Substitutions in a minibinder against an HPt domain-containing protein

The binder covers a mostly helical surface of an HPt domain-containing protein from Actibacterium atlanticum, where nonpolar and aromatic side chains from both ends of the sequence lie beside several acidic ones.

Target sequence: MLWLEDEPLHLDPERMAGFYVDLGEAQAQVAMARSMSALRRKLGRAAMHNANENWNSLARTARSIATIADPLGLSSLSAVARDVARTAEAEDHVALAATMARLERVSDRSFKMMSQMQHF

Starting minibinder, 69 residues: MSKKDKKDSKDSQEEKVKAFMKLLKAIMKKLKKRLAKIGDKPDPKEKKKIKDEIIKEGVKEFQDEQEKK

Folding the sequences together gives this model.
Amino acid sequence: MLWLEDEPLHLDPERMAGFYVDLGEAQAQVAMARSMSALRRKLGRAAMHNANENWNSLARTARSIATIADPLGLSSLSAVARDVARTAEAEDHVALAATMARLERVSDRSFKMMSQMQHF
Amino acid sequence: MSKKDKKDSKDSQEEKVKAFMKLLKAIMKKLKKRLAKIGDKPDPKEKKKIKDEIIKEGVKEFQDEQEKK
Repeated sequence: MLWLEDEPLHLDPERMAGFYVDLGEAQAQVAMARSMSALRRKLGRAAMHNANENWNSLARTARSIATIADPLGLSSLSAVARDVARTAEAEDHVALAATMARLERVSDRSFKMMSQMQHF
Repeated sequence: MSKKDKKDSKDSQEEKVKAFMKLLKAIMKKLKKRLAKIGDKPDPKEKKKIKDEIIKEGVKEFQDEQEKK
């Protein structure tokens, strides 16, 4: 369904601007690249925990993703990661499957945007 | 129809990212100039106030431009 692929990616522009201002451009670029690497590893772990039905580990990993995403202003990624954690803890498997699918889509779009910012 | 619609979405996002990155650079440059005029040891609360004002003004201008387009 094409309309399911048009979900908007929401950012917190003041928080992202604060991130760059507080660090300066050079250090913000380094920190952004390190955050991207950490997020990729944690998303891989989240997918693995979900496949192995390790719900407590999935919830912890998802909260770690939100903790990394928040200071960068990645508000959509942070919100969906918290939804994954909540649905995993509740063992609401139907909702969890939906929020995991959303996590994958939002993360792909977030990485594309961060990559574009890195190469501007 | 299904063969070409996806590229238009990517081009729009890429332009928004470029505009936002230009805004960030302008904010940092403006802040650097304002802080240099205040001196080497500004009151931390005054420094934060100037930072917050410059960020809020720049982001508001950016958002207004995005709604226009």

Every ranking is a prediction drawn from a modeled interface, so neither structures nor outcomes are measured. All substitutions are in the binder. Each mutant is made from the best design so far, called the baseline, and its substitutions carry forward only if it ranks higher.

The first mutant combines Asp5→Glu, Ser9→Leu and Val59→Thr. Only Val59, on the binder's second helix, has steady partners, target Pro13 and Glu14. The mutant ranks lower. Thr59 keeps both contacts, so its hydroxyl may suit this spot less well than a methyl, although the other substitutions could contribute.

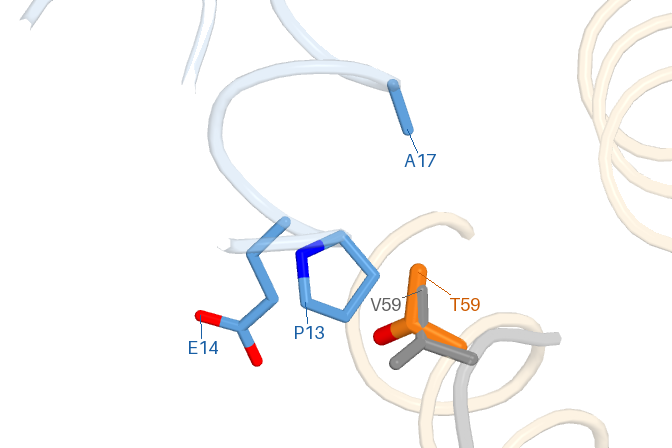
Val59→Thr beside target Pro13, Glu14 and Ala17, with the old side chain gray, the new one orange and target residues blue. The close-ups each come from a single predicted structure, whose polar contacts are dashed; the text follows the consensus of the predictions, so the two can differ.

Glu14→Asp, Lys18→Arg and Met28→Ile alter the first helix, where Glu14 meets target Gln116, Lys18 meets target Phe120, and Met28 meets target Val21 and Glu25. This combination also ranks lower. All those partners remain, and Asp14 hydrogen bonds to Gln116, so the contacts offer no clear explanation.

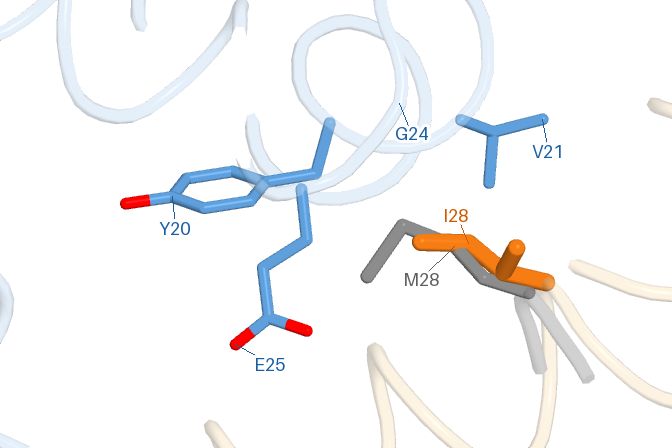
Met28→Ile with target Tyr20, Val21, Gly24 and Glu25.

Met28→Ile next accompanies Lys10→Ala and Met21→Leu. Lys10 grazes target Lys112, while Met21 lies against target Tyr20, Met117 and Phe120. The result ranks far lower. Leu21 loses target Tyr20 and Ile28 loses target Glu25, suggesting that branched side chains follow this surface less well than flexible methionines.

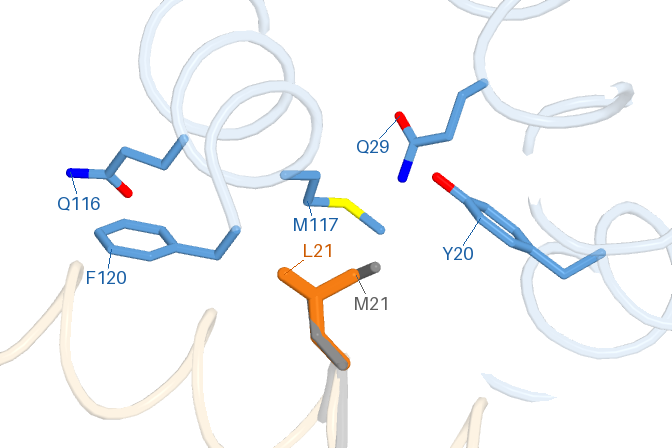
Met21→Leu among target Tyr20, Met117 and Phe120.

Ser9→Glu, Glu14→Tyr, Leu24→Asn and Leu31→Lys come together. Leu24 rests on target Ala17 and Tyr20, Glu14 touches target Gln116, and Leu31 brushes target Val21. The mutant ranks far lower, and its placement is too uncertain to assign contacts. A polar amide on the nonpolar patch beneath Leu24 is one plausible cause.

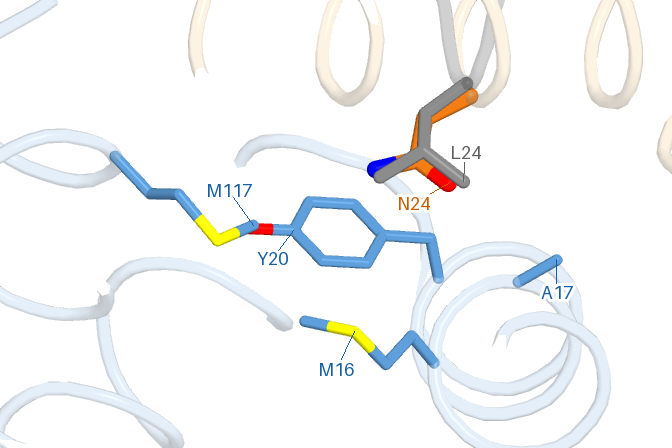
Leu24→Asn with target Met16, Ala17, Tyr20 and Met117.

Of the residues replaced in Asp5→Gly, Lys16→Ser and Lys22→Glu, only Lys22 steadily touches the target, at Phe120. The ranking is essentially unchanged. Glu22 hardly reaches the ring, so that contact seems dispensable.

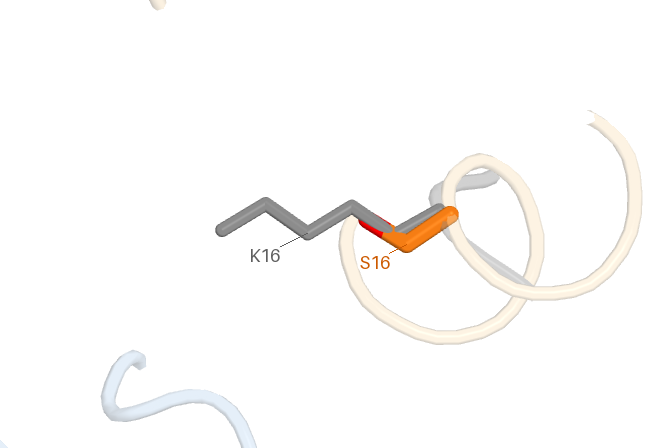
Lys16→Ser, with no target residue near enough to draw.

Glu14→Ser alone shortens a side chain lying against target Gln116. The mutant ranks about level with the baseline. Serine only skims Gln116, implying that this packing contributes little.

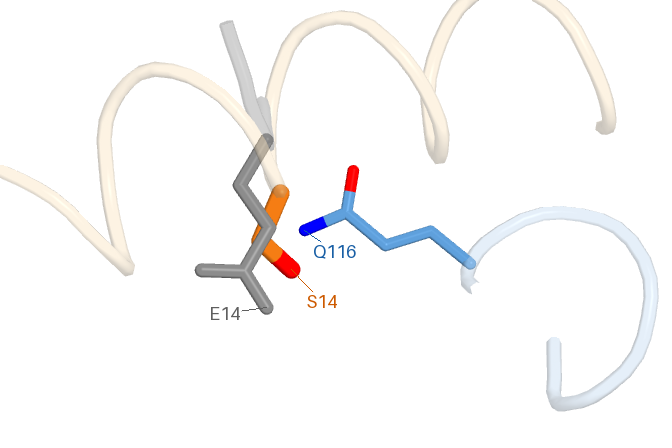
Binder Glu14→Ser beside target Gln116.

Gln13→Thr, Met21→Tyr and Met28→Glu replace a glutamine with only glancing contacts and the methionines that cover target Tyr20, Val21, Met117 and Phe120. Together they rank lower. Tyr21 adds hydrogen bonds to target Glu25 and Gln29, but Val17 loses target Gln116 and Met117. Glu28 bonds to the backbone of target Glu25 while approaching its negative charge, and repulsion may offset the new bonds.

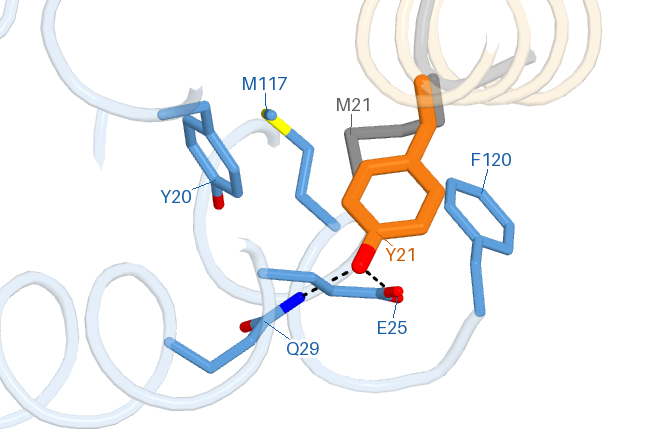
Met21→Tyr with target Tyr20, Glu25, Gln29, Met117 and Phe120.

Leu31→Val changes a first-helix residue that scarcely reaches target Val21. This mutant ranks higher and becomes the baseline. Though smaller, Val31 sits steadily against Val21, probably making a better nonpolar fit.

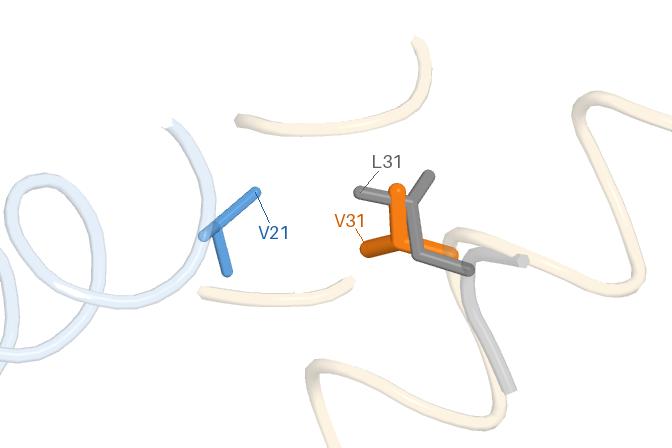
Leu31→Val beside target Val21.

Met21→Ala, Leu24→Ile, Met28→Gln and Ile55→Met involve both helices. The first three positions surround target Tyr20, and Ile55 lies on target Glu14, Ala17 and Val21. The mutant falls far lower in rank. The binder shifts, Ala21 retains only target Phe120, Val31 leaves target Val21, and the salt bridges to target Asp22 and Glu25 disappear. Reduced nonpolar bulk may unseat the helices despite new hydrogen bonds to the target backbone.

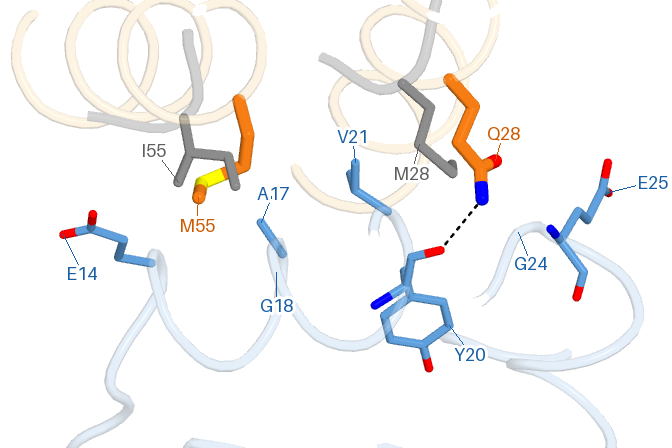
Ile55→Met and Met28→Gln with target Glu14, Ala17, Tyr20, Val21 and Glu25.

Next come Lys16→Phe, Phe20→Ile, Met28→Trp and Lys51→Asp. In this baseline, Lys16 bonds to the backbone of target Trp3, Phe20 covers target Pro13, Met16 and Met117, Met28 reaches from target Tyr20 to Glu25, and Lys51 pairs with target Asp22. The set ranks lower. Phe16 meets target Leu11, Ile20 keeps only target Met117, Trp28 loses target Glu25, and Asp51 cannot form the salt bridge. Thinner packing and lost charge pairing could both matter.

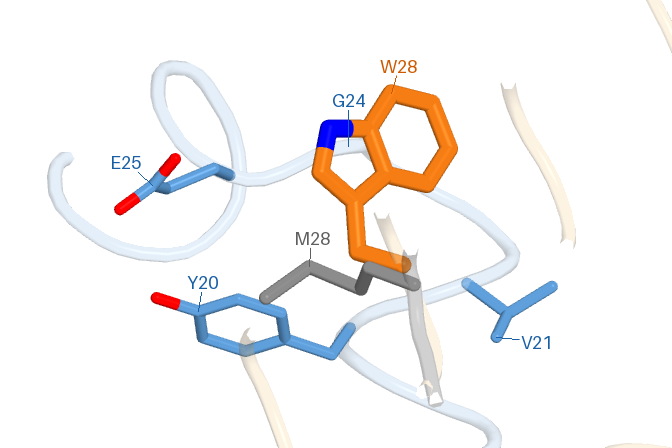
Met28→Trp with target Tyr20, Val21, Gly24 and Glu25.

Lys16→Arg, Lys18→Leu and Lys51→Arg replace lysines that contact target Trp3, Phe120 and Asp22, respectively. The rank hardly moves. The Trp3 bond is lost, but Leu18 still meets the ring and Arg51 preserves the salt bridge, suggesting that either positive side chain serves at position 51.

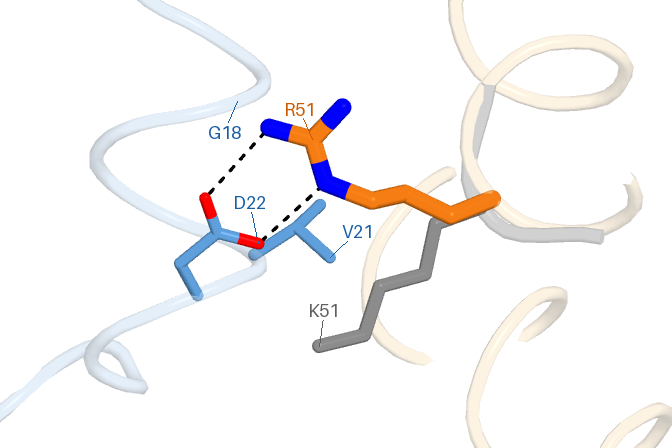
Lys51→Arg near target Gly18, Val21 and Asp22.

Ser9→Ala removes a hydroxyl from a residue in faint contact with target Glu5. Mutant and baseline rank about equally. Ala9 has no steady partner, consistent with a peripheral position.

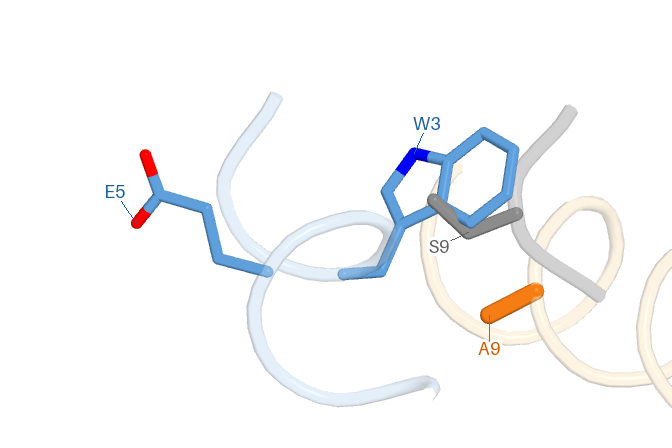
Ser9→Ala near target Trp3 and Glu5.

Another mutant carries Gln13→Thr, Lys16→Thr and Lys25→Arg. Gln13 rests on target Leu4, Lys16 bonds to target Trp3, and Lys25 forms a salt bridge with target Glu25 while touching target Phe120. It ranks higher, and all three substitutions carry forward. The threonines make little contact, whereas Arg25 keeps the bridge, lies along Glu25 and hydrogen bonds to the Phe120 backbone. Val17 also gains target Phe120. Arginine's ability to engage two partners is a likely reason, though it is not tested alone.

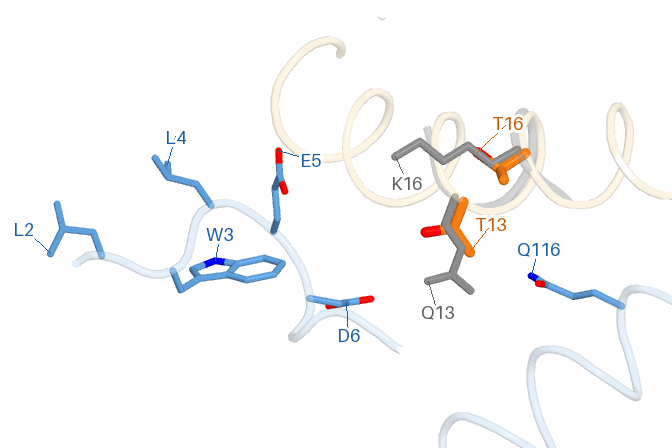
Gln13→Thr and Lys16→Thr near target Trp3, Leu4 and Gln116.

Arg25→Asn, Ile55→Leu and Val59→Ala change that arginine and the second-helix pair covering target Pro13, Glu14, Ala17 and Val21. A far lower rank follows. The binder moves, Asn25 has no steady contact, Leu55 loses target Glu14 and Val21, and both interface methionines leave target Tyr20. The missing salt bridge and altered packing probably share responsibility.

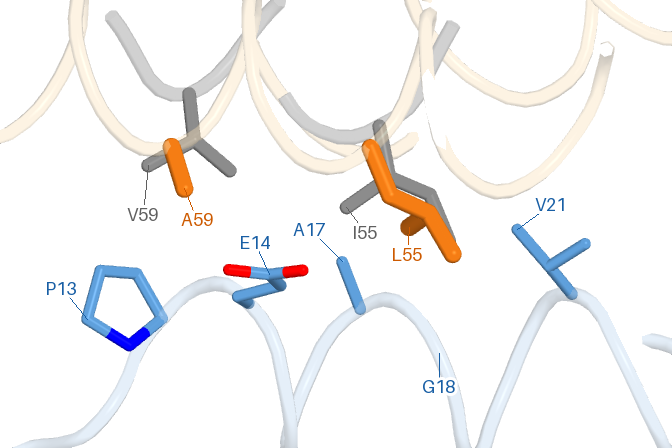
Ile55→Leu and Val59→Ala with target Pro13, Glu14, Ala17, Gly18 and Val21.

Val17→Leu enlarges a first-helix residue touching target Gln116, Met117 and Phe120. It ranks about the same and is not retained. Leucine adds target Leu4 and Met113, but Met21 trades target Met117 for Glu25, perhaps cancelling the gain.

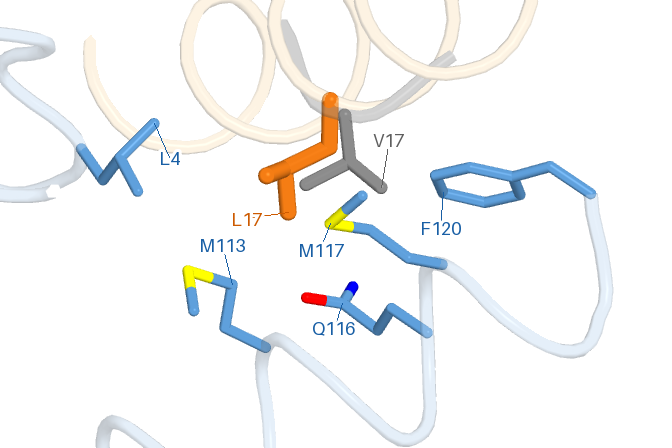
Val17→Leu among target Leu4, Met113, Gln116, Met117 and Phe120.

Val17→Leu recurs with Asp11→Glu, Phe20→Leu and Asp52→Ser. Neither aspartate has a steady partner, while Phe20 lies on target Pro13, Met16 and Met117. Ranking higher, this mutant becomes the baseline. Leu20 keeps those partners, Leu17 adds target Met113, Leu24 gains target Met16, and Met21 reaches target Glu25 without giving up Met117. The new leucines may fit well together, but the aspartate substitutions could also contribute.

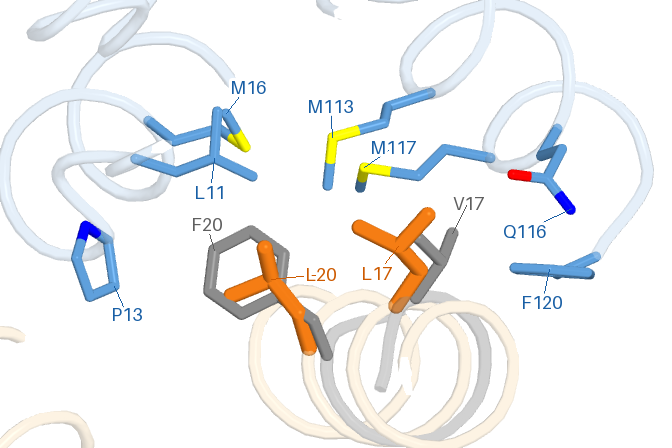
Val17→Leu and Phe20→Leu with target Pro13, Met16, Met113, Met117 and Phe120.

Glu14→His, Glu15→Asp and Met21→Lys follow. Binder Glu14 now touches target Phe120, Glu15 has no steady partner, and Met21 contacts target Tyr20, Glu25, Met117 and Phe120. There is no clear change in rank. His14 keeps its predecessor's contact, and Lys21 lies along target Met117 and Phe120, bonding to the backbone of the former. Its long, flexible chain apparently stands in for methionine.

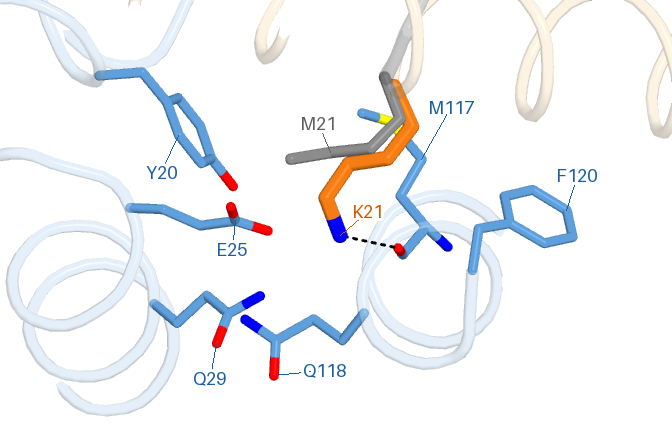
Met21→Lys with target Tyr20, Glu25, Met117 and Phe120.

Lys49→Gln removes a second-helix charge that has no steady target partner. The mutant ranks alongside the baseline. Gln49 likewise lacks a partner, which probably explains the tolerance.

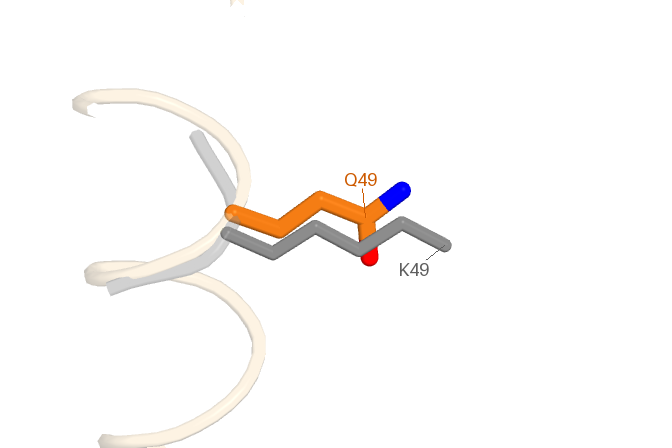
Lys49→Gln, with no target residue near enough to draw.

The best design overall carries Asp11→Glu, Gln13→Thr, Lys16→Thr, Val17→Leu, Phe20→Leu, Lys25→Arg, Leu31→Val and Asp52→Ser. It ranks far higher than the start, and its interface is predicted with confidence.

Final sequence: MSKKDKKDSKESTEETLKALMKLLRAIMKKVKKRLAKIGDKPDPKEKKKIKSEIIKEGVKEFQDEQEKK

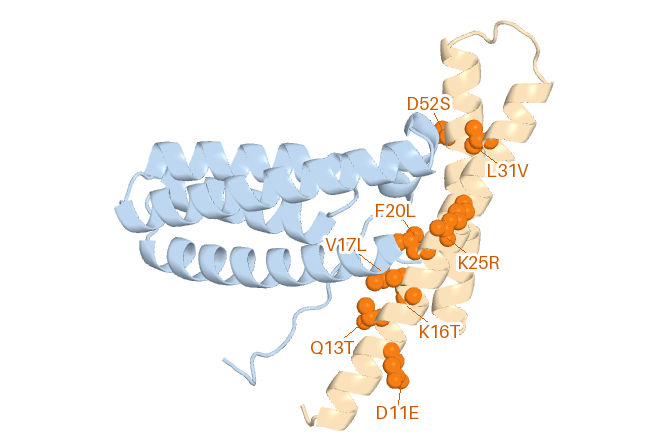
The final complex, with the target pale blue, the binder pale orange and side chains that differ from the start as orange spheres.

The predictions favor a nonpolar stripe along the binder's first helix. Leu17 and Leu20 flank target Met117, Leu24 covers target Met16, Ala17 and Tyr20, and Met28 and Val31 meet target Val21. Position 21 suits a long, flexible chain, methionine or lysine. On the second helix, Ile55 and Val59 extend the packing over target Pro13, Glu14 and Ala17. Positive charges complete the interface, with Arg25 facing target Glu25 and lysine or arginine at position 51 facing target Asp22. Binder positions 9, 14 and 49 appear tolerant.

Only Val31 shows a predicted benefit in isolation, and the cautions all come from combined substitutions. Within that limit, the predictions favor keeping Met28 and avoiding polar or undersized residues at positions 24 and 59, alanine at 21, a short neutral side chain at 25, and negative charges facing target Asp22 or Glu25.